The target is a bacterial sorbitol dehydrogenase, an enzyme that interconverts sorbitol and fructose; the sequence used may cover only one domain of it.

Target sequence: MLLNNKIAVITGAASERGIGRATAACFAAQGARVAILDLDSRAAAHAAQQLGDGHLGLAADVADPQAVSQAVAQILAHYGRIDVLVNNAGITQPVKTLEIGMQDYDRVLDVSLRGTLLMSQAVIPAMRANGGGSIVCLSSVSAQRGGGIFGGPHYSAAKAGVLGLAKAMAREFAPEQIRINSITPA

The starting binder is an antibody Fv, a heavy-chain (H:) and a light-chain (L:) variable domain.

Starting binder sequence: VH: EVKLVESGGDLVKPGGSLKLSCAASGFTFSDYPMSWVRQTPDKRLEWVATISPDGSRTYYPDSVKGRFTISRDNAKNTLYLQMSSLKSEDTAMYYCARLVVLQSDPEAYWGQGTTVTVSS VL: DIELTQSPSSLTVTAGEKVTMSCKSSQSYSNKDNGYNILTWYQQKPGQPPKLLIYWISNRASGVPDRFTGSGSGRDFTLTISSVQAEDLAVYYCQNQVRLIITFGAGTKLELK

Predicted complex (target, then binder):
Amino acid sequence: MLLNNKIAVITGAASERGIGRATAACFAAQGARVAILDLDSRAAAHAAQQLGDGHLGLAADVADPQAVSQAVAQILAHYGRIDVLVNNAGITQPVKTLEIGMQDYDRVLDVSLRGTLLMSQAVIPAMRANGGGSIVCLSSVSAQRGGGIFGGPHYSAAKAGVLGLAKAMAREFAPEQIRINSITPA
Amino acid sequence: EVKLVESGGDLVKPGGSLKLSCAASGFTFSDYPMSWVRQTPDKRLEWVATISPDGSRTYYPDSVKGRFTISRDNAKNTLYLQMSSLKSEDTAMYYCARLVVLQSDPEAYWGQGTTVTVSS
Amino acid sequence: DIELTQSPSSLTVTAGEKVTMSCKSSQSYSNKDNGYNILTWYQQKPGQPPKLLIYWISNRASGVPDRFTGSGSGRDFTLTISSVQAEDLAVYYCQNQVRLIITFGAGTKLELK
Repeated sequence: MLLNNKIAVITGAASERGIGRATAACFAAQGARVAILDLDSRAAAHAAQQLGDGHLGLAADVADPQAVSQAVAQILAHYGRIDVLVNNAGITQPVKTLEIGMQDYDRVLDVSLRGTLLMSQAVIPAMRANGGGSIVCLSSVSAQRGGGIFGGPHYSAAKAGVLGLAKAMAREFAPEQIRINSITPA
Repeated sequence: EVKLVESGGDLVKPGGSLKLSCAASGFTFSDYPMSWVRQTPDKRLEWVATISPDGSRTYYPDSVKGRFTISRDNAKNTLYLQMSSLKSEDTAMYYCARLVVLQSDPEAYWGQGTTVTVSS
Repeated sequence: DIELTQSPSSLTVTAGEKVTMSCKSSQSYSNKDNGYNILTWYQQKPGQPPKLLIYWISNRASGVPDRFTGSGSGRDFTLTISSVQAEDLAVYYCQNQVRLIITFGAGTKLELK
């Protein structure tokens, strides 16, 4: 199995129909133990249980540094290591420029962009202790094209920020065998 | 109801060996890391070993590393501690414990313990 | 690795008094993740195994009365009992966990005058 005995953390993965949940199922089928992070602890626990035995579901707002730190500490207390992080948590909001409220702007950026940074900061020391790891950051074609069907300008800005963040972190941590890539799903 | 029941404690001579067992019930045993913790006669609690949920990773303090081996049989819901080269300072009550506490399962569980006495 | 220092080693108090006990963690790591402790308090009465009292610094376990409060940050943690009752007479241990490595403090014994 491609991920046999690997520990993978996937954010925003409790929703039954999302890319995060599908990724979690794929990783579990390849032998990984998966920790699902989402806002509601019962939904995250249920999603993990549906993957089979040995998976974990935790509540964490990825935009909250203390929640992120506590969630990662608990995953490490449970499994002893983290090998893969998938930064999938994000908010889509297909609202036009003049209709974007500042609270919505802040929340979209905080979850999609700040959340990517905070989660990466939290897992990198554990990956370093293991001699390496892999971080996958979800972006969007909207970041490259400046718009699309699924999000407004603030979503495009956040997803473009994720591309820049992933590139910078990849360069910084490649010498430590921590691979950081972005994926741009349609 | 979660239950952890230790067995195998005995009186042994220095240099001897002993294997402890812990029967687990009331939860999905294979989902959790498991630990052994001992309480010495002076009432100090000392961590002895931890094993990952699938059994692939084990951890020990320096005081027992190389002498003790934690293992698990997930099909039998049983935790083990193989002890060798026993010393008088290994005399203690040995507890089987599920110590990880999660937001969705905010519990920690200890067995009643089994006594190991190392004496000549 | 991490050491936990509990103080005082024992307390003798009058029923109804407020009690505060300390657990201090040694500094083993310079970055946020490696230094983050899952700090736990246990209560142990004679002839019984330890019982979970406080988890994650400040969360009361199920059935733990409101008079028990955990607090702290960084390396300094406290357990407070706002009004000691007779059933609170026990030894209190702090514990941390970093990855799969666990450390206990030496305990604080609470006695009633």

Residues are numbered sequentially along each chain, not by an antibody scheme. Prefixed residues belong to the binder and unprefixed ones to the target.

The site combines helical residues between S69 and Y79, a second helical patch at A122 to A126, and nearby strand and loop residues including N5, R33, D53, L56 and R81. Much of it is small and apolar, with scattered charges. In the starting model, the heavy chain covers N5, H78 and R81, and the light chain covers A73, A77 and A126.

All structures and binding effects described here are computed, not measured; they are plausible, but remain predictions.

## Candidate 1: H:R57W

H:R57 lies in CDR-H2. Its side chain hydrogen-bonds to the backbone of N5 and rests against R81, a residue of like charge. The substitution to tryptophan is predicted to be neutral, and the baseline stays as it is. H:W57 keeps the contact with R81 but loses the bond to N5. The contacts alone do not show why the result is so even.

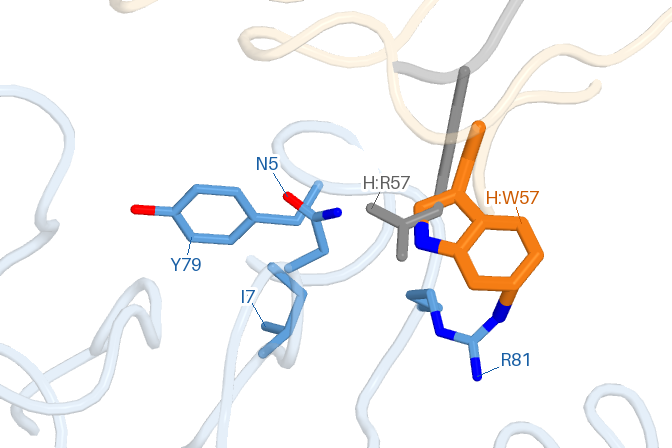
H:R57W near N5, I7, Y79 and R81, with the old side chain in gray, the new one in orange and target residues in blue. In every panel, a dashed line is a polar contact in that particular model; the text counts only contacts that most of the models share.

## Candidate 2: H:L102F and L:L100N

H:L102, in CDR-H3, makes only slight contact with L56, Q74 and H78. L:L100, in CDR-L3, sits against Y79 and G80. Together, the phenylalanine and asparagine substitutions are predicted to be strongly deleterious, and the baseline is retained. The model no longer places the binder reliably, so no new contacts can be read, and the two effects cannot be separated.

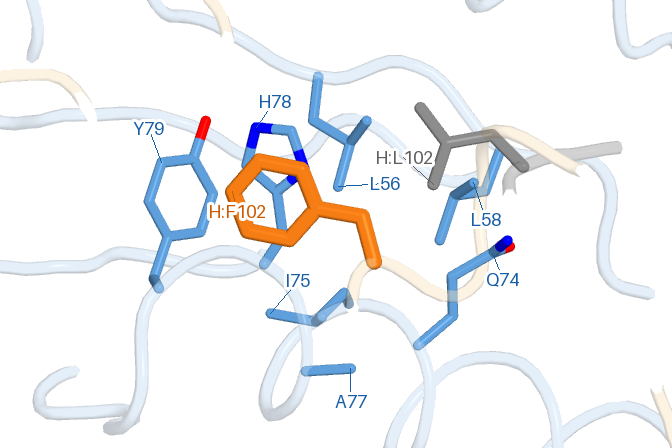
H:L102F, laid onto the earlier pose, near L56, Q74, A77 and H78.

## Candidate 3: H:P33D and L:Y36K

H:P33, in CDR-H1, rests on H78, while L:Y36, in CDR-L1, rests on A73. Both are replaced by charged residues. The pair ranks level with the baseline, which is not replaced. The binder adopts a different pose, in which H:D33 forms a salt bridge with R42 and L:K36 forms one with D64. These opposite-charge pairings may compensate for the lost packing.

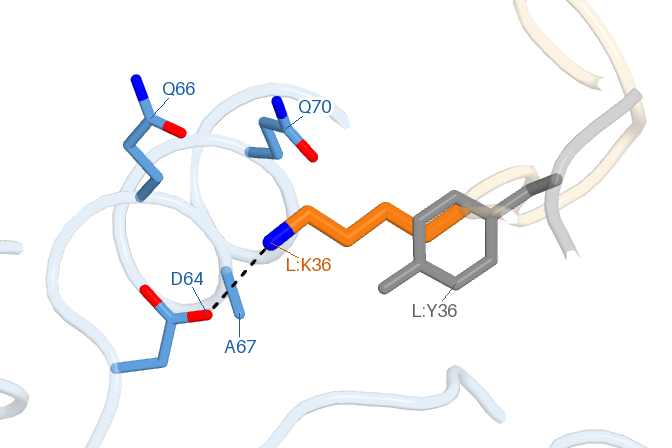
L:Y36K near D64, Q66, A67 and Q70, with the old binder laid onto the new pose.

## Candidate 4: H:S56Y

H:S56, in CDR-H2, has no lasting contact with the target. Its substitution by tyrosine is predicted to be beneficial, and H:Y56 enters the baseline. The new side chain packs against N5. The likely reason is size: the larger aromatic residue covers surface that serine leaves open.

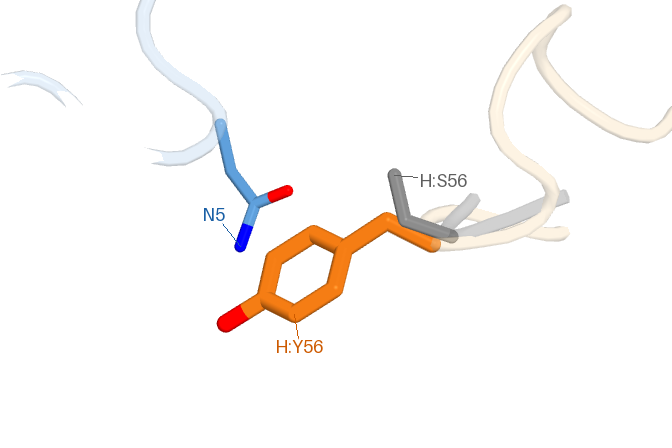
H:S56Y beside N5.

## Candidate 5: H:P53G, H:V101I and L:R99I

In this baseline, H:P53 (CDR-H2) lies against Y79, H:V101 (CDR-H3) grazes Q74, and L:R99 (CDR-L3) lies against A126. The three substitutions together bring a predicted gain, and all are carried forward. H:G53 and H:I101 hold no steady contact, whereas L:I99 settles on L76 and G80. L:Y36 also gains contacts with A122 and A126, including a side-chain hydrogen bond to the A126 backbone. In exchange, H:R57 loses its bond to N5, L:Q97 its bond to the A77 backbone, and L:L100 its contact with Y79. An uncharged side chain beside L76 plausibly helps, but no candidate isolates it.

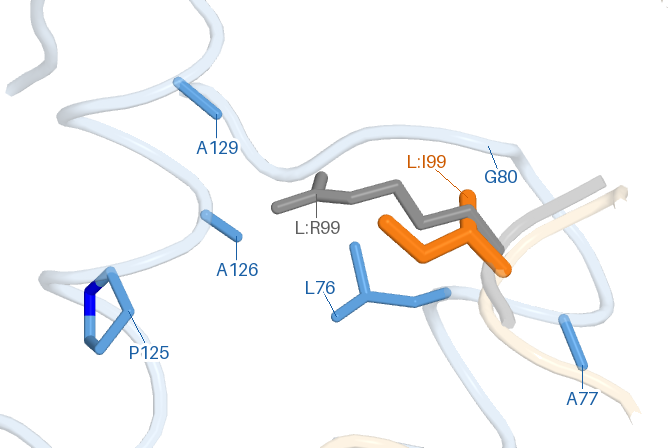
L:R99I near L76, A77, G80 and A126.

## Candidate 6: H:S30D, H:V100H and L:I38L

H:S30 (CDR-H1) hydrogen-bonds to R33 through its backbone, H:V100 (CDR-H3) packs on H78, and L:I38 (CDR-L1) packs on A73. The combined substitutions rank far lower than the baseline, which stands. Yet the direct contacts survive: H:D30 keeps its backbone bond, H:H100 touches A77 and H78 and hydrogen-bonds to H78, and L:L38 reaches A73 and Q74. L:G35 even gains a backbone bond to S69. The visible losses are at L:Y36, which gives up A122, P125 and its bond to A126. They may contribute, but the contacts do not fully explain so large a drop or assign it to one substitution.

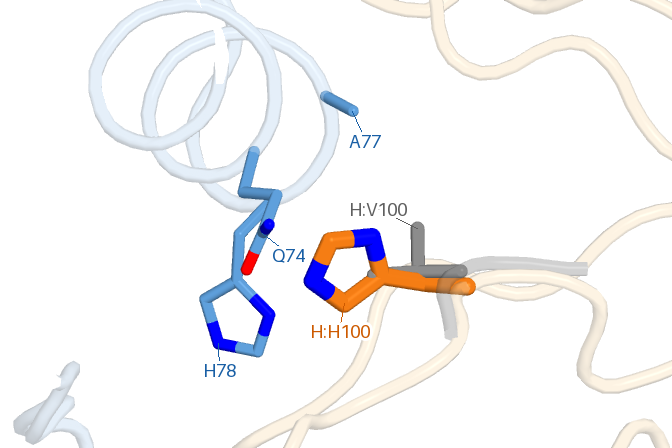
H:V100H near Q74, A77 and H78.

## Candidate 7: L:K32A and L:D33G

Both residues are in CDR-L1 at the rim of the interface. L:K32 lightly touches Q121 and P125, and L:D33 lightly touches P125. Removing both side-chain charges is predicted to be neutral, so the baseline does not change. L:A32 now brushes S69, and L:G33 still brushes P125. With such marginal contacts before and after, there is probably little to gain or lose.

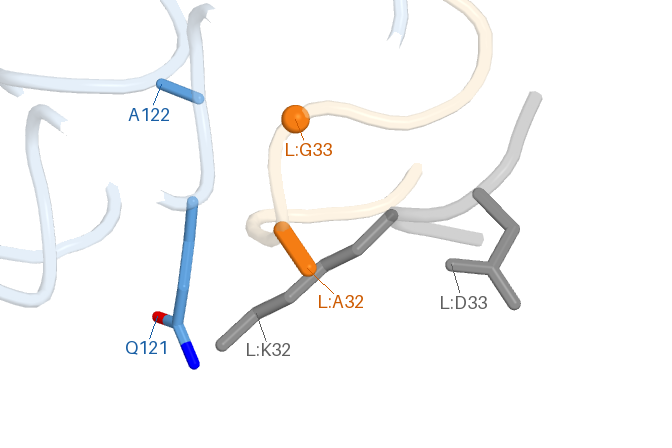
L:K32A and L:D33G near Q121 and A122, with the old binder laid onto the new pose.

## Candidate 8: H:R57W

The first substitution returns, now on a baseline containing H:Y56, H:G53, H:I101 and L:I99. Here H:R57 lies against R81 but no longer bonds to N5. This time the change is predicted to be strongly deleterious, and arginine stays. H:W57 still covers R81, but the pose shifts. H:P33 gains A77, H:Y59 a bond to the G80 backbone, and H:Q103 contact with Q70. CDR-H1 loses the H:S30 bond to R33, the H:D31 bond to the G54 backbone, and the H:Y32 contact with H78. Those losses may account for the drop; why the starting design tolerates tryptophan better remains unclear.

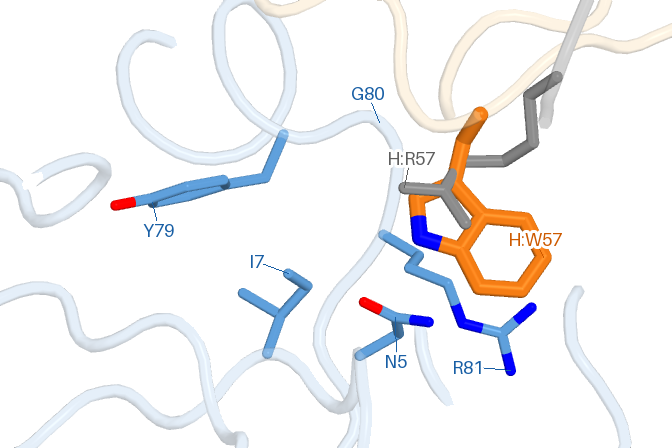
H:R57W near N5, Y79, G80 and R81 in the later baseline.

## Candidate 9: H:S104N

H:S104, in CDR-H3, makes no steady contact with the target. Asparagine here is predicted to be beneficial and joins the baseline. H:N104 hydrogen-bonds to S41, and the neighboring H:Q103 gains a backbone bond to Q74, while L:Y36 loses A122. The longer polar side chain probably helps by reaching a polar partner that serine does not engage.

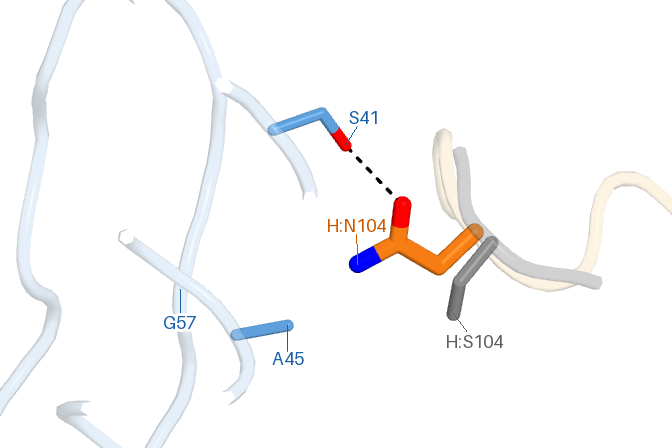
H:S104N near S41, A45 and G57.

## Candidate 10: H:G53P and H:R57W

H:G53 only grazes R33, and H:R57 lies against R81. Joint substitution brings a large predicted loss, leaving the baseline untouched. H:P53 packs on H78 and H:W57 on R81, in a shifted pose. H:D54 gains a salt bridge with R33, H:Y56 a hydrogen bond to N5, and H:Y59 one to the G80 backbone. However, H:S30 loses its bond to R33, and H:D31 loses its bonds to G54 and H78. Candidate 8 makes tryptophan the likelier source of trouble, though this pair alone cannot prove it.

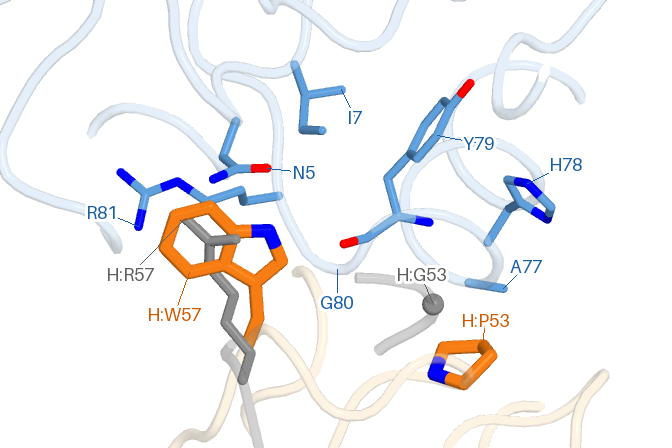
H:G53P and H:R57W near N5, H78, Y79 and R81.

## Candidate 11: H:G53P and L:L100H

H:G53 again starts with slight contact at R33, and L:L100 lies against G80. With proline and histidine in their places, the candidate ranks higher than the baseline and replaces it. H:P53 packs on Y79, while L:H100 merely grazes G80. H:D54 forms a salt bridge with R33, and L:Q97 regains its bond to the A77 backbone; H:S30 loses its bond to R33, and H:Y32 its contact with H78. The opposite-charge pairing may help, but it also appears in candidate 10, so it is not sufficient by itself. The two substitutions remain unseparated.

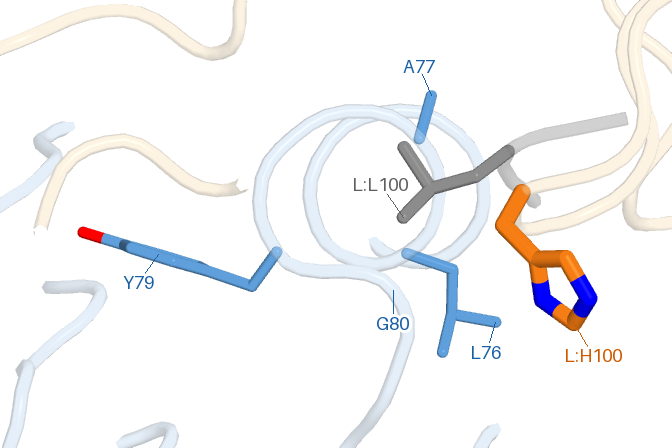
L:L100H near L76, A77, Y79 and G80.

## Candidate 12: L:Y36W

L:Y36 now packs on L76, P125 and A126, and its side chain hydrogen-bonds to the backbones of A122 and A126. Tryptophan is predicted to be deleterious, so tyrosine remains in the baseline. L:W36 keeps the apolar contacts and adds A73, but both hydrogen bonds disappear, as does the L:Q97 bond to A77. The extra aromatic surface probably does not repay the lost polar contacts.

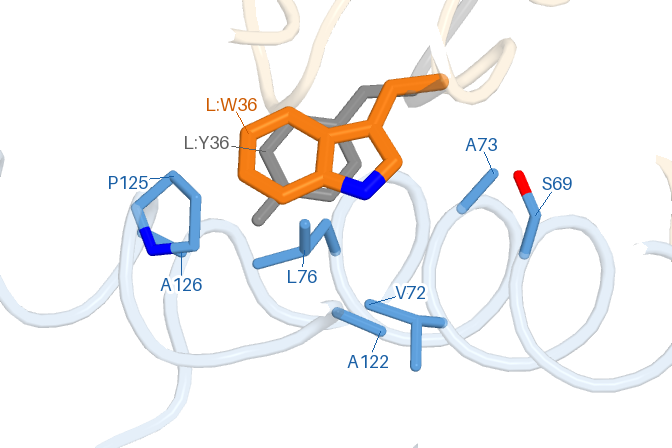
L:Y36W near A73, L76, A122, P125 and A126.

## Candidate 13: H:P33S and H:Y56S

H:P33 packs on H78, and H:Y56 on N5. Replacing both with serine is predicted to be deleterious, and neither change is kept. H:S33 has only slight contact with A77 and H78, and H:S56 only slight contact with N5, although H:P53 gains H78. Smaller side chains covering less surface are a reasonable explanation, with the two contributions unresolved.

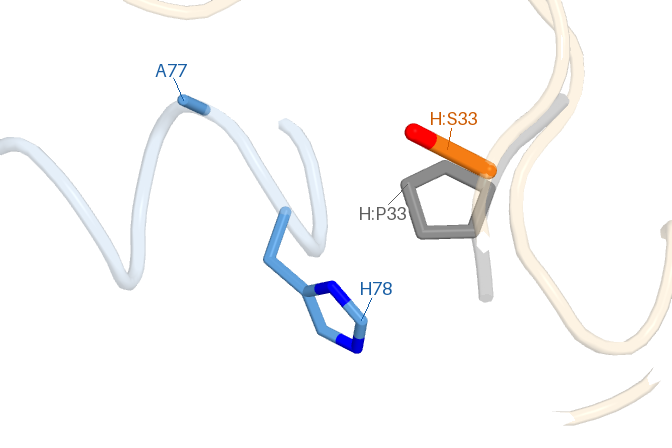
H:P33S near A77 and H78.

## Candidate 14: H:P33V, H:L102D and L:I99F

H:P33 packs on H78, H:L102 on L56, and L:I99 on L76 and G80. The triple substitution ranks far below the baseline and is not adopted. H:V33 keeps H78, and L:F99 covers L76 and A126, but H:D102 only grazes Q74. H:P53 exchanges Y79 for H78. Losing an apolar contact at L56 to a charged residue is a plausible contributor, though the other changes may matter too.

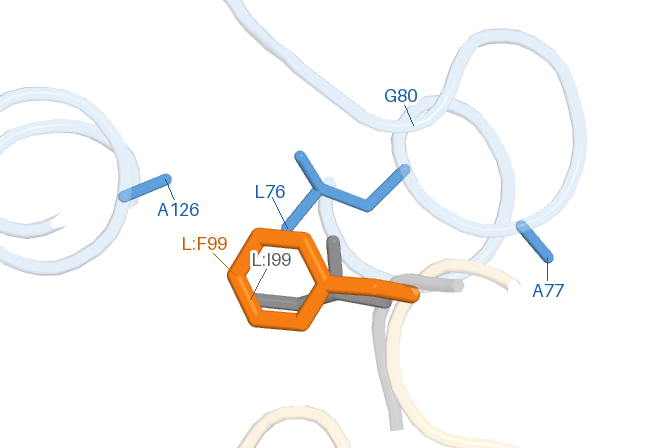
L:I99F near L76, A77, G80 and A126.

## The resulting design

The best design is the baseline set by candidate 11, predicted to rank far above the starting binder. It differs by H:S56Y, H:V101I, H:S104N, L:R99I and L:L100H; H:P53 is back to its original proline.

Final binder sequence: VH: EVKLVESGGDLVKPGGSLKLSCAASGFTFSDYPMSWVRQTPDKRLEWVATISPDGYRTYYPDSVKGRFTISRDNAKNTLYLQMSSLKSEDTAMYYCARLVILQNDPEAYWGQGTTVTVSS VL: DIELTQSPSSLTVTAGEKVTMSCKSSQSYSNKDNGYNILTWYQQKPGQPPKLLIYWISNRASGVPDRFTGSGSGRDFTLTISSVQAEDLAVYYCQNQVIHIITFGAGTKLELK

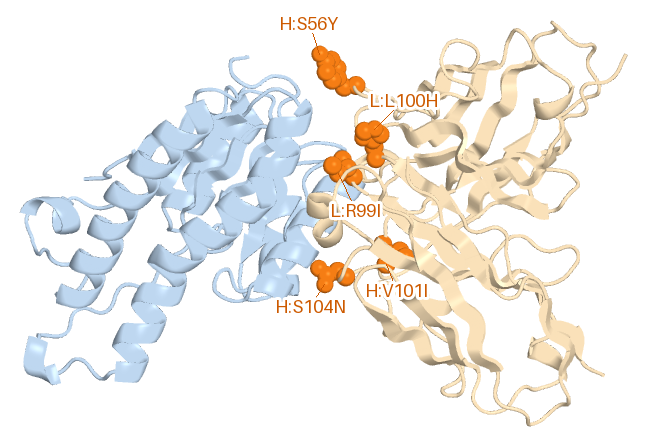
The whole final complex, with the target in pale blue, the binder in pale orange and the side chains that differ from the start as orange spheres.

## What this target favors

The predictions favor a heavy chain with an aromatic residue at H:56 against N5 and a polar one, long enough to reach S41, at H:104. They favor keeping arginine at H:57: tryptophan is neutral at first but strongly deleterious, alone or in a pair, in later baselines. At H:102, leucine suits the apolar contact with L56; phenylalanine and aspartate both appear in poorly ranked combinations, so their own effects are unproven. H:P33 covers H78, and serine or valine there occurs only in losing combinations, while aspartate is neutral in a different pose.

On the light chain, L:Y36 serves best in the final pose by joining apolar packing to hydrogen bonds, which tryptophan loses. An apolar, uncharged residue at L:99 fits L76, with isoleucine the best supported choice, though never tested alone. The rim positions L:32 and L:33 appear tolerant.

What to avoid, on these predictions, is trading away hydrogen bonds for bulk at L:36, shrinking side chains that cover N5 and H78, and placing a charge beside L56. The last two rest on combined substitutions and deserve separate tests.